Mutating an antibody Fv against a bacterial DUF2188 domain-containing protein

Target, the DUF2188 domain-containing protein: MTSPKAHIVQREDGEWVSIIEGNQRASVKVKTQREAYIIQRERFNKASGGEILIHGRDGKIREKNTISPMKDKYPPKG

Starting Fv, numbered sequentially along its heavy (H:) and light (L:) chains: VH: EVQLQQSGAEVVRSGASVKLSCTASGFTLTGYAVHWVKQRPEKGLEWIGWIFYDGSTTYVPKFQGKATMTADTSSNTAYLQLSSLTSEDTAVYYCNAPDLRSINERQYWGQGTLVTVSA VL: DIVMTQSQKFMSTSVGDRVSITCKASQNIGNYLAWYQQKPGQSPKLMIYSASSRHTGVPDRFTGSGSGTDFTLTISNMQSEDLADYFCQQYYNNPLTFGAGTKLELK

Modelled complex:
Amino acid sequence: MTSPKAHIVQREDGEWVSIIEGNQRASVKVKTQREAYIIQRERFNKASGGEILIHGRDGKIREKNTISPMKDKYPPKG
Amino acid sequence: EVQLQQSGAEVVRSGASVKLSCTASGFTLTGYAVHWVKQRPEKGLEWIGWIFYDGSTTYVPKFQGKATMTADTSSNTAYLQLSSLTSEDTAVYYCNAPDLRSINERQYWGQGTLVTVSA
Amino acid sequence: DIVMTQSQKFMSTSVGDRVSITCKASQNIGNYLAWYQQKPGQSPKLMIYSASSRHTGVPDRFTGSGSGTDFTLTISNMQSEDLADYFCQQYYNNPLTFGAGTKLELK
């Protein structure tokens, strides 16, 4: 239905988090914005895709990236 | 003083609409998501949805078409409009503003607004 | 929707008791589980997040445990101010859902 959304924000302590829409807790917590983005992008690639919204330090959305699911000739292995 | 202040209790007729407000004082809603929660006796808490200060919204499917969330950053106020009211809409409605950037999981709750739908 | 089940609606307890409130999710939610306390006439208060992390200002006697589908909130050395309704809430997937609550009462 609606694609999942993740917000990349910097916490008060300077760490970067990825927060899935509606959640009150980070799904990813790392030291850099790039790390948070890459981890969340890989999660969306391996799942149904989604949107990643990147916030500046002022809280405003600076970038919005649509992530497509990875094209997979075979299902992921266990 | 830091708080979320919600509008007063409402008594409204079935079929009408009502618009509830949630105003922040002592902080700005910039940087917060505002959640709306419905509470009925014996039915517990139901999450209605989430509005971020940039205007993005997510609604629980059963509230699509029933609820409309908006925010006005100039007045530091979030709104919940409920349409086509029925007796099932009689409840206390809370706003809740978790700070997505807080390391201490800072969040604020409004005091709740009772909406009573009369026949 | 993920259904959160609190099998006990009421629990009778006494000051000083150890009380355990359980919550079961209808599917694996990892540790994306919060516990809320609500007293009469008040809004909910976040007590525990991430299944086991105490929110700021919550006394040490409150302990959250579990992961996956089975979760427990334990109150050691129960105090009179702990008499309240307690809800679990999952935030793994939309829609966010709550348990029906467990109300602690004095014996």

None of these binders was made or tested; all structures and binding effects are predictions.

1. Once H:R101K/H:I103L/L:Y32V/L:Y92L was made, the binder was predicted to grip far more loosely than the starting baseline. In CDR-H3, H:R101 had rested against target V9 and H:I103 against target R11 and D13, both with backbone hydrogen bonds to target E12. The light-chain tyrosines had made little contact. The mutant could not be placed reliably, and no single mutation could be blamed.

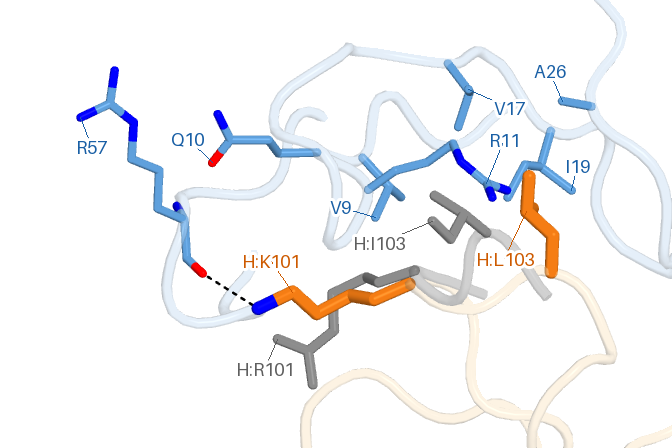
H:R101K/H:I103L near target V9, Q10 and R11, with old side chains gray, new ones orange and target residues blue. The close-ups each come from a single predicted structure, whose polar contacts are dashed; the text goes by what most predictions agree on, which may be fewer bonds.

2. Giving the binder L:L96Y produced no real change in predicted binding. The CDR-L3 leucine had only grazed target G22 and N23, whereas tyrosine lay against both and hydrogen-bonded to the G22 backbone. Contacts elsewhere were both gained and lost, which may have evened out. The baseline stood.

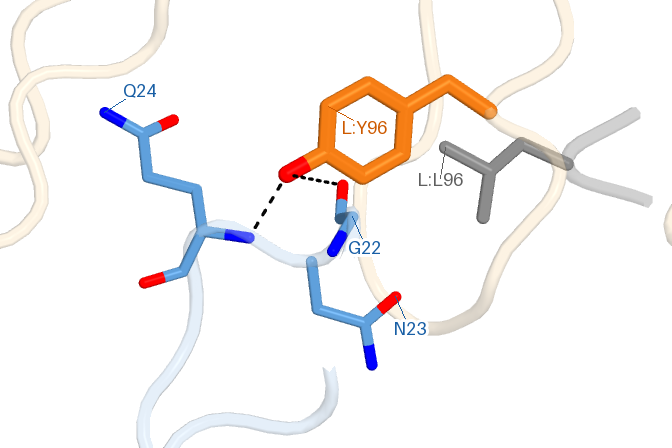
L:L96Y beside target G22, N23 and Q24.

3. Next came H:Y53I. Relative to the baseline, predicted affinity was raised. The CDR-H2 tyrosine had touched target K60 and hydrogen-bonded to the backbone of target G59. Isoleucine made no lasting contact, and H:D54 lost its hold on target I61, so the contacts did not explain the gain. This mutant became the baseline.

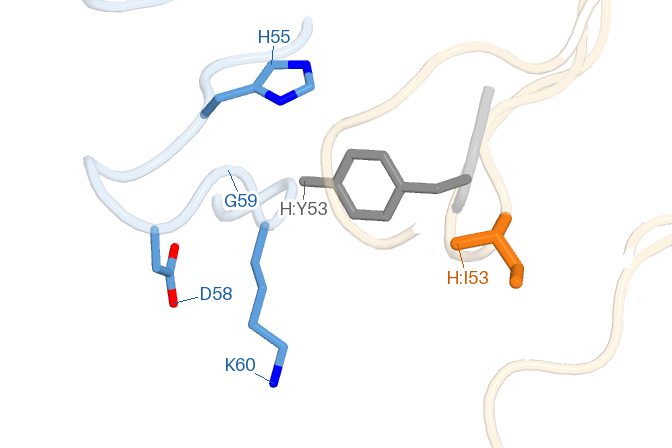
H:Y53I with target H55, D58, G59 and K60.

4. With L:Y92Q, computed binding stayed put. Glutamine gave up this CDR-L3 tyrosine's packing against target R25 but kept the backbone hydrogen bond to it, while L:Y91 and L:N94 gained bonds to target N23. The ring appeared replaceable, but the mutation was not kept.

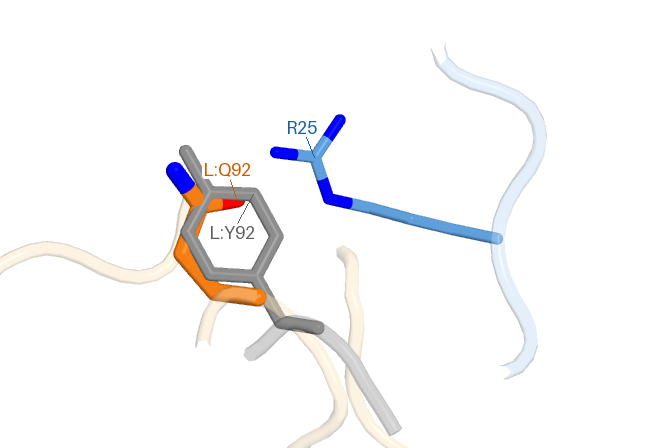
L:Y92Q beside target R25.

5. When L:Y92W was introduced into the baseline, predicted binding was weakened. Tryptophan lost both the packing and the backbone hydrogen bond with target R25, and merely brushed target N23. The larger ring perhaps kept the loop's backbone from settling against the target.

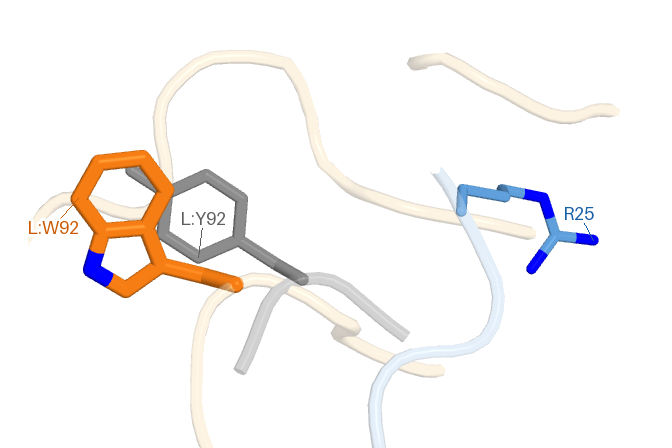
L:Y92W beside target R25.

6. In silico, the L:Y91E mutant's affinity declined sharply relative to the baseline. This CDR-L3 tyrosine had leaned on target Q24; with glutamate, no dependable bound arrangement emerged. A plausible cause was the cost of partly burying a negative charge.

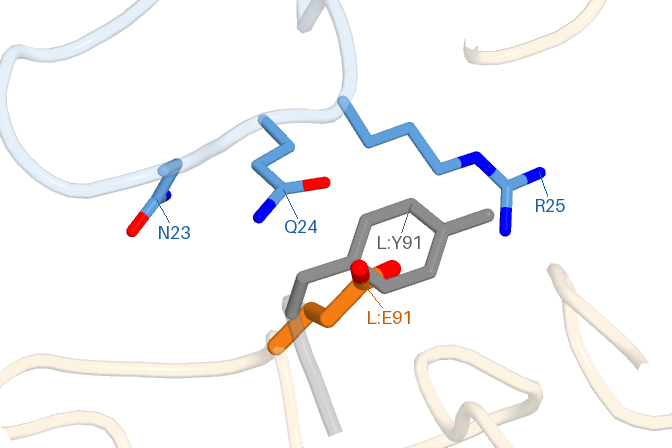
L:Y91E with target N23, Q24 and R25.

7. Once H:F52I/L:L96P was made, the binder was expected to hold about as tightly as the baseline. In CDR-H2, H:F52 had contacted target H7, H55 and I61; isoleucine kept H7 and traded the others for target E21. Proline loosened the light chain's contact with target G22. The contacts left unclear why these losses cost so little, and neither mutation was kept.

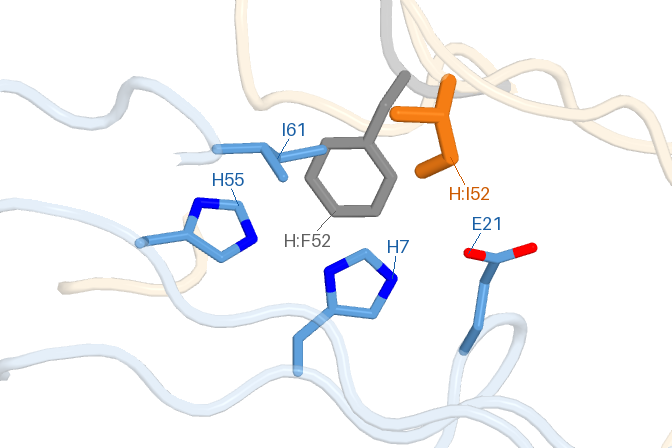
H:F52I among target H7, E21, H55 and I61.

8. Giving the binder L:N93S resulted in a predicted loss of binding. The CDR-L3 asparagine had only skimmed target N23 and R25, and serine skimmed N23 alone. So faint a difference did not readily account for the loss.

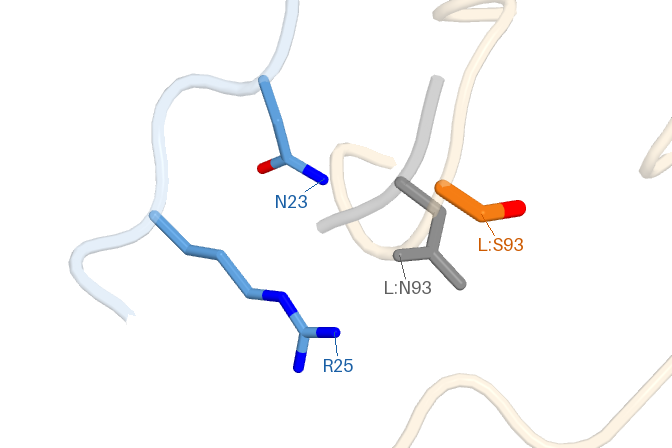
L:N93S near target N23 and R25.

9. The next mutant was H:F52I/L:Y32L. Its modelled affinity was lowered relative to the baseline, and its position on the target was uncertain. It lacked both the heavy-chain ring that met target H7, H55 and I61 and the CDR-L1 ring that lay against target R25. Since H:F52I had been tolerated in mutant 7, suspicion fell on L:Y32L, although that mutation was not tested alone.

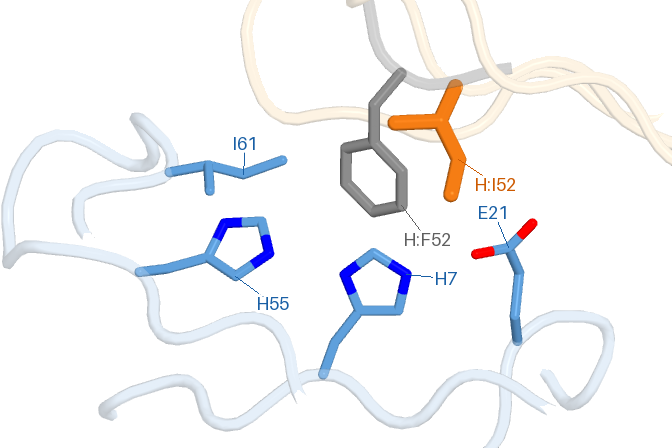
H:F52I with target H7, E21, H55 and I61.

10. With H:P98K/L:Y92H, predicted binding went up. Lysine in CDR-H3 rested against target Q24, as proline had. Histidine lost tyrosine's packing with target R25 but kept the backbone hydrogen bond and added another to target N23. Elsewhere, H:T30 reached target G59 and H:L100 reached target H7. The credit could not be divided, and both mutations entered the baseline.

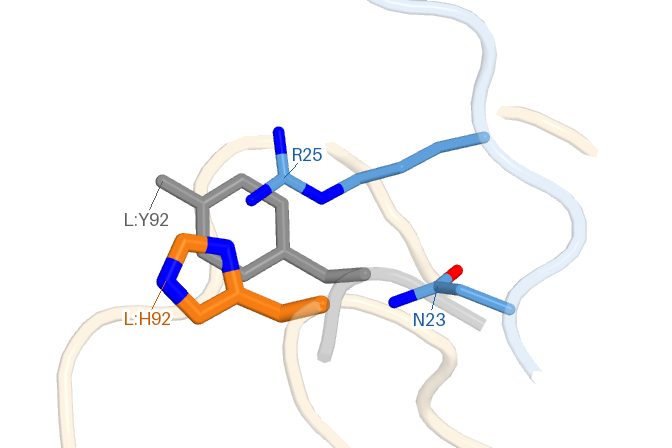
L:Y92H beside target N23 and R25.

11. When H:T30S/H:F52L/H:L100I/L:N93Y was introduced, computed binding was weakened. H:S30 only grazed target G59 and K60, where threonine had sat firmly. H:L52 lost target H55 and I61, H:I100 lost target H7 and I19, and L:Y93 found no stable partner. Even conservative swaps alter reach and branching, and the thinner packing probably outweighed new contacts between L:H92 and target R25.

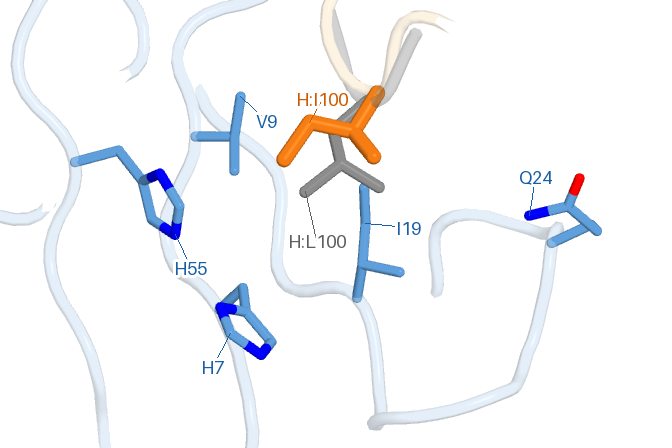
H:L100I near target H7, V9 and I19.

12. In silico, the L:Y91N mutant's affinity was on par with the baseline, which stood. Asparagine kept the backbone hydrogen bond to target N23 but lost the packing with target R25, while H:H35 and H:E105 picked up target G22 and Q24, respectively. Set beside mutant 6, this suggested that glutamate's charge had mattered more than removal of the ring, although the baselines differed.

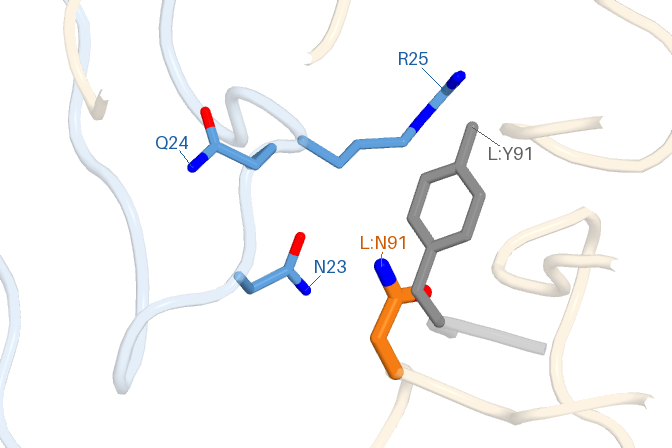
L:Y91N with target N23, Q24 and R25.

13. Once H:F52Y was made, the binder was predicted to grip more tightly than the baseline. The ring kept its place against target H7, H55 and I61, and the added hydroxyl hydrogen-bonded to H55 and the backbone of target G59. H:W50 also gained contact with target I19 and I20. Satisfying polar groups without giving up the ring's packing was the likely benefit, and the mutation was carried forward.

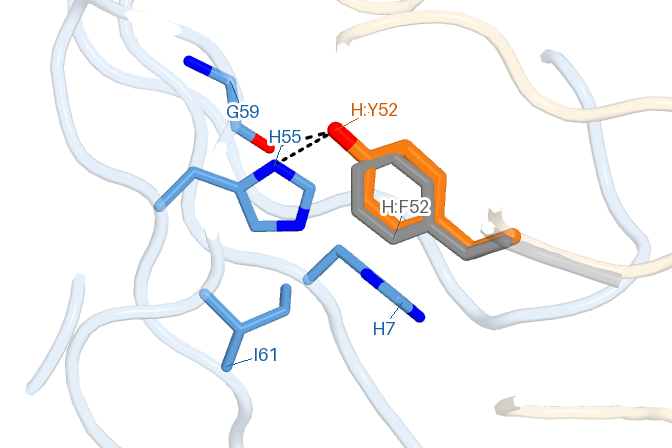
H:F52Y among target H7, H55, G59 and I61.

14. Giving the binder H:I53Y/H:D54N/H:I103T/L:N94L brought a predicted improvement in binding. The restored H:Y53 lay against target K60 and I61 and hydrogen-bonded to the I61 backbone, where isoleucine had been idle. H:N54 kept aspartate's contact with I61. H:T103 retained target D13 but let go of target R11 and E12. L:L94 gave up hydrogen bonds to target E21 and N23 and extended its packing from target G22 to N23. All four entered the baseline, with no separate credit possible, particularly as removing H:Y53 had helped in mutant 3.

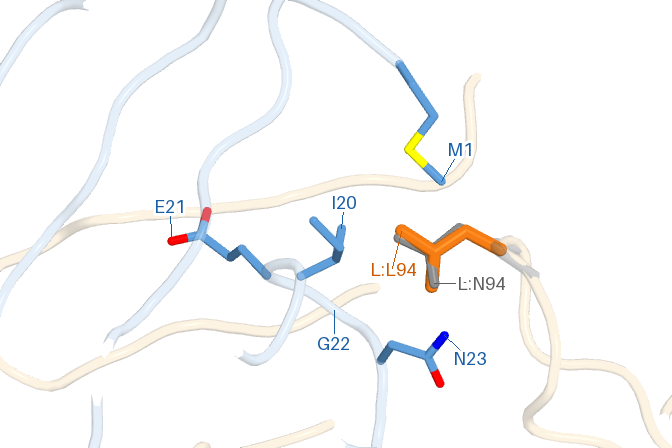
L:N94L near target I20, E21, G22 and N23.

15. Then came H:S102D/L:L94S. Relative to the baseline, predicted affinity was lowered. Aspartate in CDR-H3 kept the backbone hydrogen bond to target R11 but pressed a negative charge against target E12. L:S94 exchanged packing with target G22 and N23 for a backbone hydrogen bond to N23, while L:Y91, L:H92 and L:L96 lost contacts with that residue. Charge repulsion, a loosened CDR-L3 or both could have been responsible.

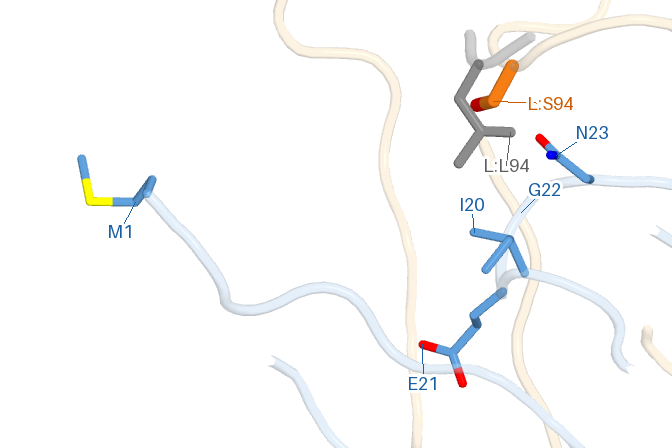
L:L94S near target I20, E21, G22 and N23.

The best design was mutant 14, which differed from the start by H:F52Y/H:D54N/H:P98K/H:I103T/L:Y92H/L:N94L and was predicted to bind far better.

Its sequence: VH: EVQLQQSGAEVVRSGASVKLSCTASGFTLTGYAVHWVKQRPEKGLEWIGWIYYNGSTTYVPKFQGKATMTADTSSNTAYLQLSSLTSEDTAVYYCNAKDLRSTNERQYWGQGTLVTVSA VL: DIVMTQSQKFMSTSVGDRVSITCKASQNIGNYLAWYQQKPGQSPKLMIYSASSRHTGVPDRFTGSGSGTDFTLTISNMQSEDLADYFCQQYHNLPLTFGAGTKLELK

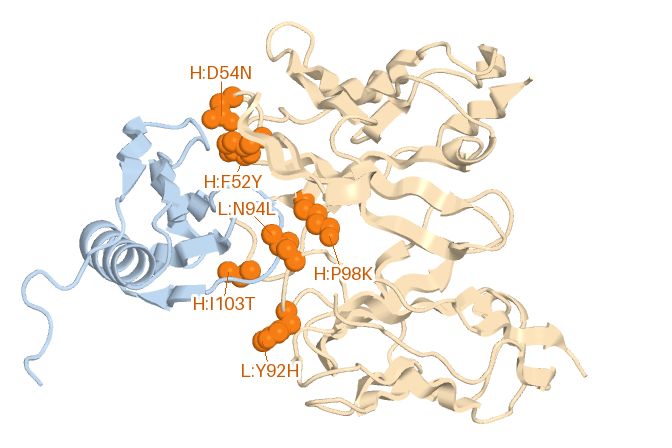
The final complex, with the target pale blue, the binder pale orange and side chains that differ from the start as orange spheres.

Overall, the predictions favored a binder that covered three patches. At target H7, H55 and G59 to I61, the clearest preference was for H:Y52, an aromatic ring with a hydrogen-bonding tip. H:T30, H:Y53 and H:N54 packed alongside it, although the value of tyrosine at H:53 remained uncertain.

Around target V9 to D13, the favored design used CDR-H3. Hydrophobic H:L100 covered target V9 and I19, the loop's backbone hydrogen-bonded to target R11 and E12, and positively charged H:R106 formed a salt bridge with E12.

Along the target loop from E21 to R25, it combined packing from H:W50, L:Y32, L:L94 and L:L96 with polar contacts. Small hydroxyl-bearing H:S56 and H:T58 bonded to E21, H:K98 and H:E105 to Q24, and the backbones of L:Y91 and L:H92 to N23. Neutral polar side chains were tolerated at both L:91 and L:92.

The predictions disfavored glutamate at L:91, tryptophan at L:92 and serine at L:93. Less certainly, because these mutations came in groups, they argued against an acid at H:102, loss of the L:Y32 ring, serine at L:94 and trimming several packing contacts at once.